# A nanobody against the methionine face of a Campylobacterales thioredoxin

A helix of this Campylobacterales thioredoxin offers a methionine to the nanobody, a flexible, greasy side chain among polar neighbours. The structures and outcomes that follow are computed, plausible but untested by experiment.

Target sequence: MQKINVVCATCLKINKIPKKDSYKKALCGECKNSLLEKNILDVNEYNLDHILMNSDIPVIIDFWAPWCGPCKSFSPIFEETSKSFVLKALFIKINTQEEQNIAQKYGIQSIPTLVIFKNAEEIKRVSGLIDPTKLSILVQDHL

Starting nanobody: DVQLQASGGGSVQAGGSLRLSCVASQNIFERAISGWYRQVPGSQRERVALILGDQTNYAGSVEGRFTISRDNAKNSIYLQMNNLKPEDSAVYYCRALLGVSYWGQGTQVTVSS

Folding the sequences together gives this model.
Amino acid sequence: MQKINVVCATCLKINKIPKKDSYKKALCGECKNSLLEKNILDVNEYNLDHILMNSDIPVIIDFWAPWCGPCKSFSPIFEETSKSFVLKALFIKINTQEEQNIAQKYGIQSIPTLVIFKNAEEIKRVSGLIDPTKLSILVQDHL
Amino acid sequence: DVQLQASGGGSVQAGGSLRLSCVASQNIFERAISGWYRQVPGSQRERVALILGDQTNYAGSVEGRFTISRDNAKNSIYLQMNNLKPEDSAVYYCRALLGVSYWGQGTQVTVSS
Repeated sequence: MQKINVVCATCLKINKIPKKDSYKKALCGECKNSLLEKNILDVNEYNLDHILMNSDIPVIIDFWAPWCGPCKSFSPIFEETSKSFVLKALFIKINTQEEQNIAQKYGIQSIPTLVIFKNAEEIKRVSGLIDPTKLSILVQDHL
Repeated sequence: DVQLQASGGGSVQAGGSLRLSCVASQNIFERAISGWYRQVPGSQRERVALILGDQTNYAGSVEGRFTISRDNAKNSIYLQMNNLKPEDSAVYYCRALLGVSYWGQGTQVTVSS
């Protein structure tokens, strides 16, 4: 039986779970919250590398800022899409106004920018507003 | 400009051991997500082992058999591979991620049954 590491969206604890097409129940071994209830979190320079290193599922990153109008339009799309990929892909948001070092390190030159990591590798980068259908297809294609 | 050089591959019978080494031209492994990936012709490259600070992460297929380590004084990371199996045969690549990825040349590991 294949097992995979997933990072708890609530407490960041690494959880080793069986790889399945769907999950009826999965609890974090540390905080005891359901791994099925939350699939999006805000990330900073102190926890990004931990997530990228330890996630066996793709990590979908929304780079945004509070002053960015198109980012506000994208945020609900990103959040709603995250619910369709619980334990299939982890969705994280990085506020580039607060995390200027991350933005510089990853060469973020415009926002919103979506970046997909898999196995600690950047495998896709898309700049600009993405509609819900295109976002869902993009994530599905990189599972 | 960071250069990585991998070595230590070779041929071994099943159950044997090999130790891979990767030397960087400058001190990068202390700050980077570093590790080893492997690739069989016709397949996508897969993660084998990663190290960052004191944390390590292993693919399930190698856990308990492979050990990654880092020696910052030698600008090096290592992969100790024990109880090797034919399915471990691949080209092994070392890599460091510090915003961008730096990849070493591959080193071939061949495990015969």

Numbering runs sequentially along each chain, without an antibody scheme. At the start, the binder's I33 in CDR1 and L50, L52, Q55 and N57 in CDR2 surrounded that methionine, target M53. Binder R47 formed a salt bridge with target D56, while Y37 and R95 hydrogen-bonded to the target backbone at N119 and A120. Each step modified the best design so far, called the parent. All substitutions are in the binder.

## CDR2 and CDR3 at the target's helices

L50→V + G99→I sent predicted affinity sharply down. L50 had rested against target M53, and G99 in CDR3 had grazed target K105 and Y106. The variant had no reliable pose, so shortening the leucine and crowding the glycine site were both possible causes.

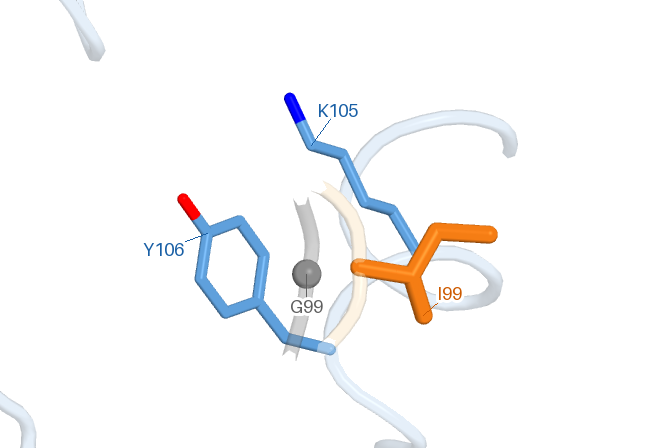
G99→I overlaid on the parent's pose near target K105 and Y106, with the old side chain gray, the new orange and target residues blue. The close-ups each come from a single predicted structure, whose polar contacts are dashed; only those that persist from model to model count as bonds in the text.

Judged against the parent, T56→V + N57→F had a much looser modelled hold. In CDR2, N57 had lain on target M53, while T56 only brushed M53 and N54. No convincing pose emerged, though both substitutions removed polar groups beside a partly polar surface.

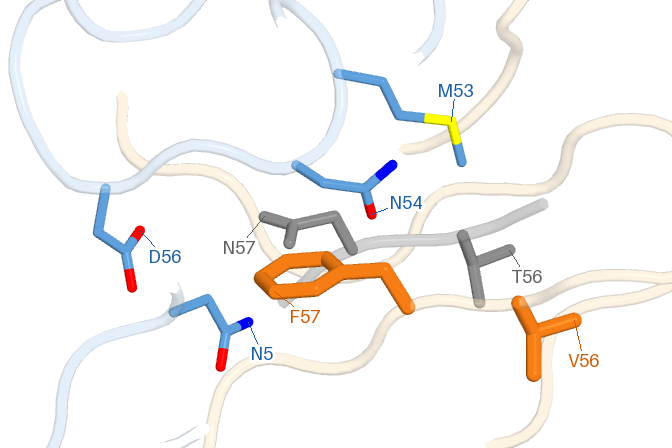
T56→V + N57→F near target M53, N54 and D56.

Q55→E + L98→N was predicted to bind more strongly and became the parent. E55 kept the glutamine's hydrogen bond to target H50 and its contact with M53, though not the bond to N54. In CDR3, N98 hydrogen-bonded to target K105, which leucine had only skimmed. Binder W103 lost contact with target E121. An amide suits a lysine neighbour, but neither substitution was tested alone.

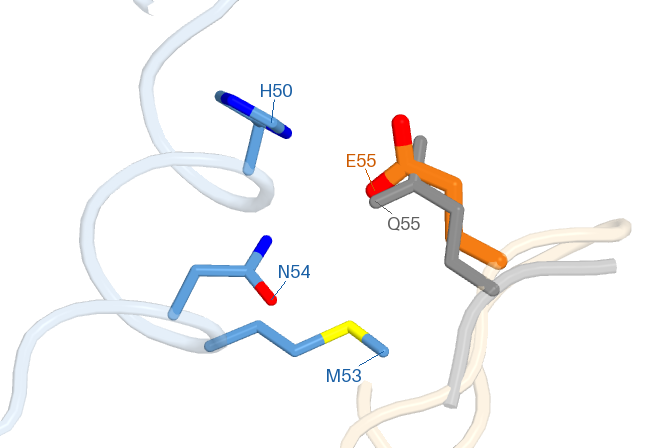
Q55→E beside target H50, M53 and N54.

## Around target M53

For L50→M + I51→L, computed affinity fell steeply. Methionine still lay against target M53, and its CDR2 neighbour at 51 remained marginal, so the contacts did not explain the loss.

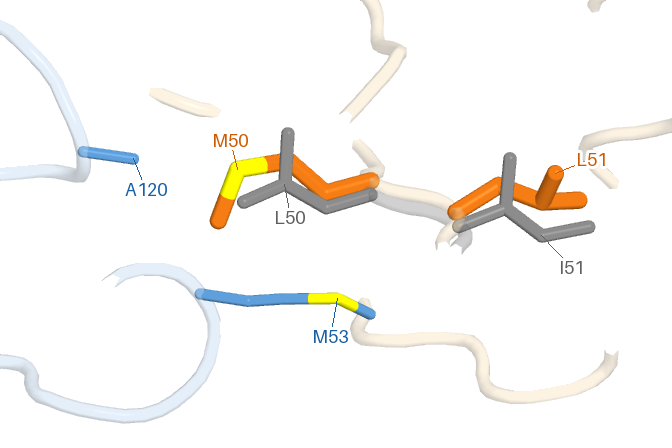
L50→M + I51→L near target M53 and A120.

L52→W loosened the predicted grip greatly. The binder's leucine had sat against target D49 and M53, and with tryptophan no dependable pose was found. The indole was probably too large for a position so close to the helix.

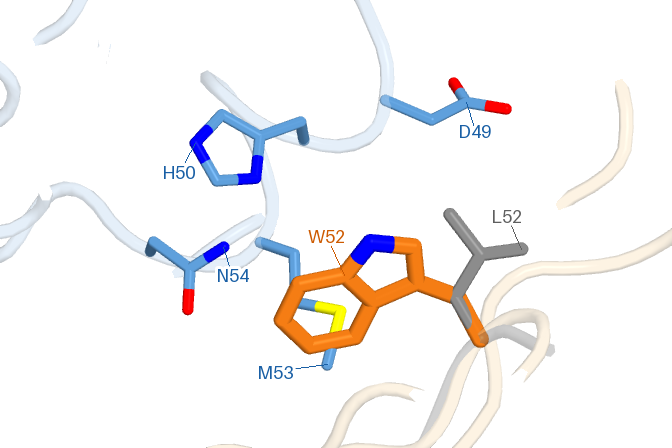
L52→W overlaid on the parent's pose, with target D49, H50, M53 and N54.

I33→A + G99→R was expected to bind far less strongly. I33 had covered target D49 and M53, which alanine could hardly reach, and arginine would bring bulk and positive charge toward target K105. Without a trustworthy pose, both explanations remained conjecture.

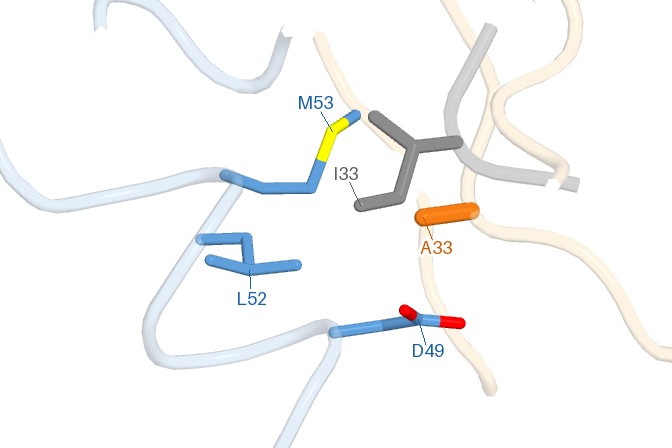
I33→A near target D49, L52 and M53.

Predicted affinity also dropped far with I33→L + N57→S. Leucine touched target M53 but not D49. Serine stayed on M53 but lacked the hydrogen bond that N57 made to target N54 in this parent, perhaps being too short. The bond from binder N98 to target K105 disappeared too.

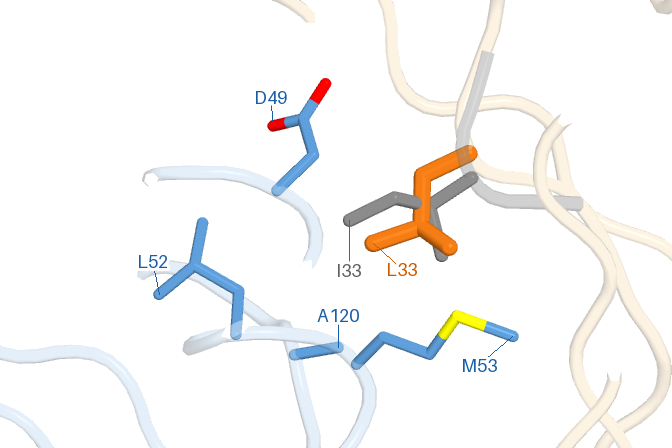
I33→L near target D49, L52, M53 and A120.

Relative to the parent, L50→T + G99→L had a far weaker modelled hold and no credible pose. Threonine offered target M53 less hydrocarbon than L50 had, and leucine added bulk near target K105 and Y106. Either could have been responsible.

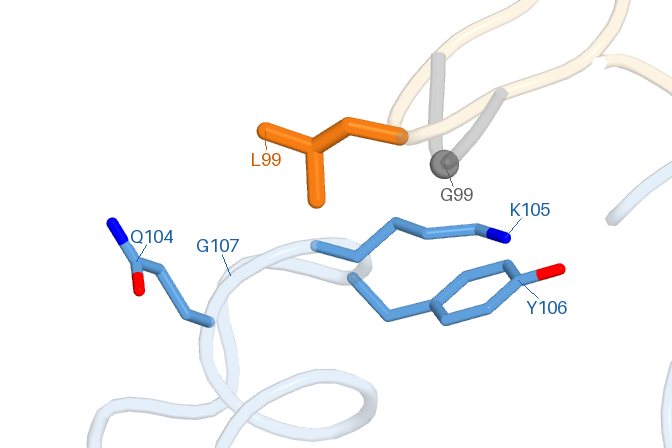
G99→L overlaid on the parent's pose, with target Q104, K105, Y106 and G107.

## Polar contacts along the helices

N98→K was predicted to bind less strongly. The asparagine's hydrogen bond to target K105 gave way to a glancing contact between two lysines. Losing an acceptor and pairing like charges probably both hurt.

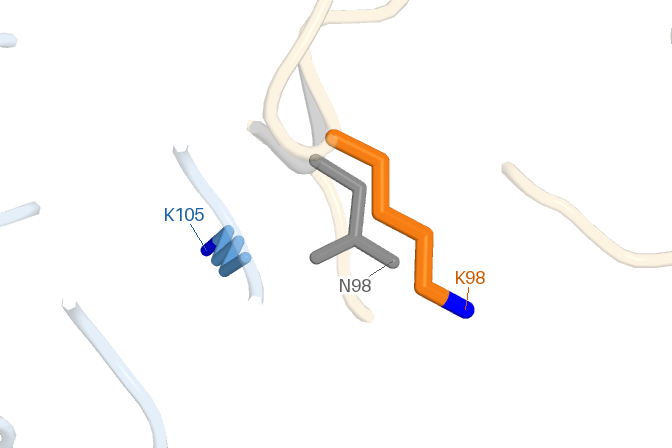
N98→K beside target K105.

E55→F took computed affinity a long way down and left the pose uncertain. Glutamate had hydrogen-bonded to target H50 while lying against M53. Phenylalanine could not make that bond, which suggested that this position needed a polar tip like those of glutamine and glutamate.

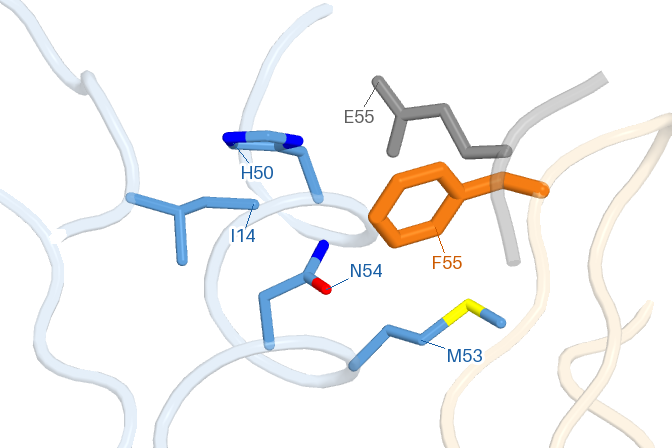
E55→F near target I14, H50, M53 and N54.

Against the parent, L52→S + S101→T had a firmer predicted hold and was carried forward. Serine kept contact with target M53 and hydrogen-bonded to D49, a carboxylate that leucine could only lean on. Binder E55 settled against H50, N57 bonded to the M53 backbone, and I33 moved from M53 to the target's L52. Position 101 in CDR3 made no lasting target contact before or after, so serine was the likelier contributor, though this was not isolated.

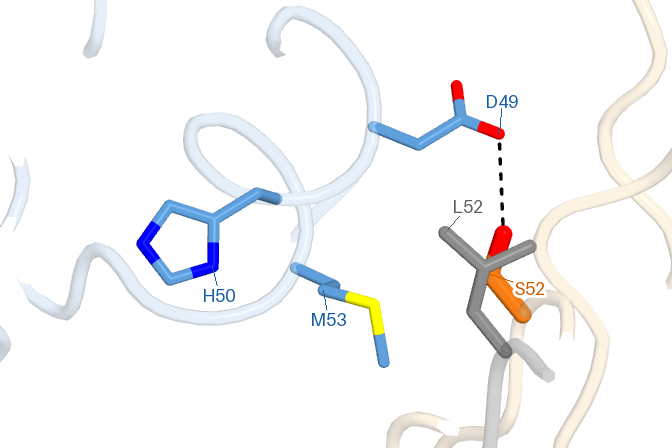
L52→S beside target D49, H50 and M53.

## CDR1, CDR3 and the surface from K105 to E122

I33→Y + I51→V was expected to bind much less strongly. Where I33 had touched target D49 and L52, tyrosine reached M53, Y106 and F117 and bonded to the A120 backbone; position 51 stayed peripheral. The pose shifted, bringing new contacts that included a bond from binder S52 to target K105. It also broke the binder's framework links from Y37 to target N119, R45 to E121 and R47 to D56. The large ring may have levered the nanobody off these anchors.

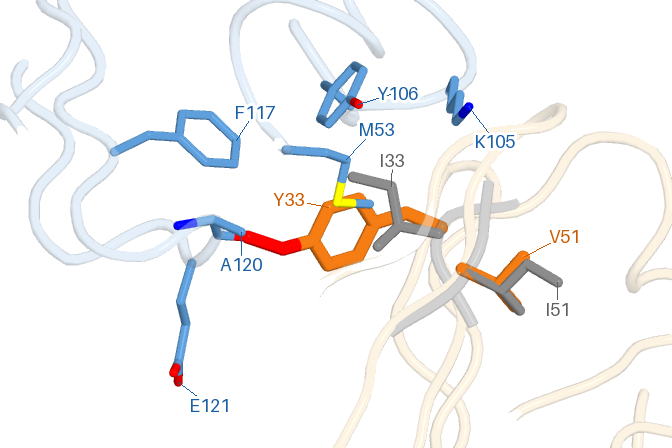
I33→Y + I51→V with the old binder overlaid on the new pose, near target M53, Y106, F117 and A120.

With G99→K, predicted affinity fell heavily. Unlike glycine, lysine pressed against target K105 and made a backbone-to-backbone hydrogen bond with it. Binder I33 and L97 gained contacts, but N98 lost both its bond and its packing with K105, and R95 no longer lay against target A120. A side chain at 99 apparently disturbed its neighbour's interaction.

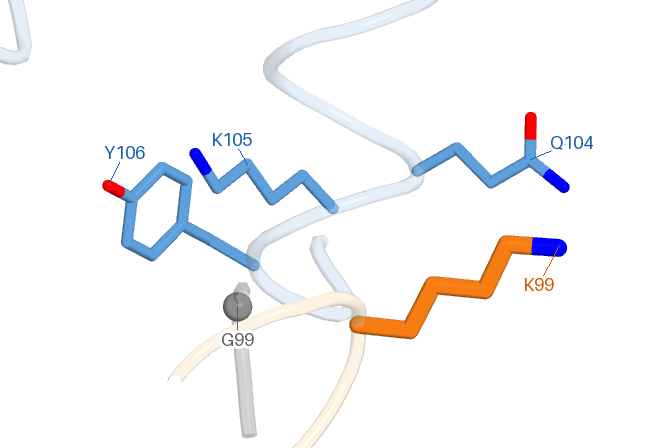
G99→K beside target Q104, K105 and Y106.

R95→K + L97→R in CDR3 left the modelled grip far looser than the parent's. Lysine kept the bond to the target A120 backbone but lost arginine's packing there. R97 lay on target F117 and formed a salt bridge with E122, where leucine had made only light contacts. Meanwhile binder R45 lost its bridge to target E121, and N57 its bond to the M53 backbone. The new ion pair seemingly did not repay those losses.

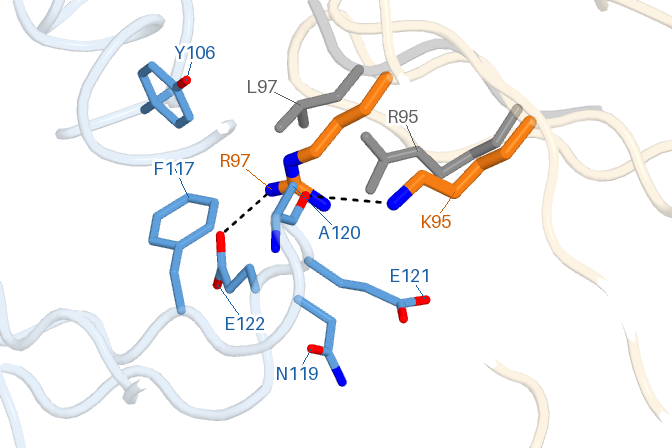
R95→K + L97→R near target F117, A120, E121 and E122.

N98→Y + G99→A was predicted to bind less strongly. Tyrosine rested on target K105 without asparagine's hydrogen bond, while alanine gained a backbone bond to that lysine. As with G99→K, this exchange accompanied a poorer result, though here either substitution could have caused it.

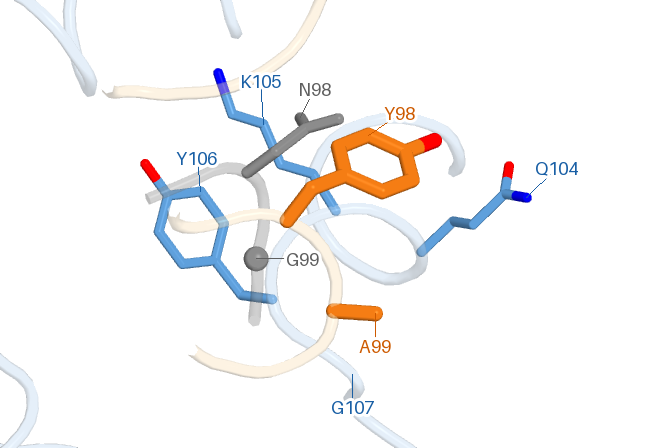
N98→Y + G99→A near target Q104, K105, Y106 and G107.

I33→L raised predicted affinity and was kept. Isoleucine had touched target D49 and L52, whereas leucine spanned D49 and M53. Binder S52 gained packing against D49, although R95 lost its packing on target A120. Leucine's more distant branch point may have fitted the helix better. Its earlier loss had come alongside N57→S and with leucine still at binder 52, so context evidently mattered.

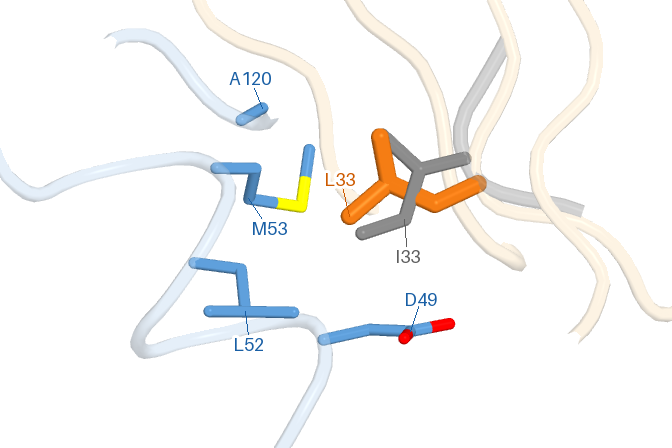
I33→L beside target D49, L52, M53 and A120.

## The whole interface

The best design carried I33→L + L52→S + Q55→E + L98→N + S101→T. It was predicted to bind far better than the starting nanobody, with a confidently modelled interface.

Final nanobody: DVQLQASGGGSVQAGGSLRLSCVASQNIFERALSGWYRQVPGSQRERVALISGDETNYAGSVEGRFTISRDNAKNSIYLQMNNLKPEDSAVYYCRALNGVTYWGQGTQVTVSS

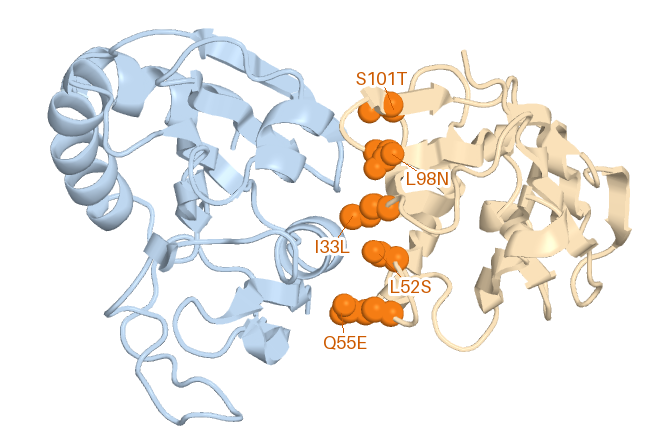
The final complex, with the target pale blue, the binder pale orange and side chains that differ from the start as orange spheres.

The predictions favor medium-sized aliphatic side chains around target M53, leucine at binder 33 and 50, bordered by polar groups matched to the helix. These are a small hydroxyl at 52 for target D49, glutamate at 55 for H50 and N54, and asparagine at 57 for N54 and the M53 backbone. Target K105 is best met by a neutral amide at binder 98, with glycine left at 99.

They also favor keeping the outer anchors: binder R47 on target D56, R45 and W103 on E121, L97 on F117, and Y37 and R95 on the backbone of N119 and A120. They disfavor aromatic rings at binder 52 and 55, lysine facing target K105, and probably rings at 33 and 57 or any side chain at 99, though much of that evidence came from paired substitutions. New contacts that came at the expense of these anchors were not predicted to pay.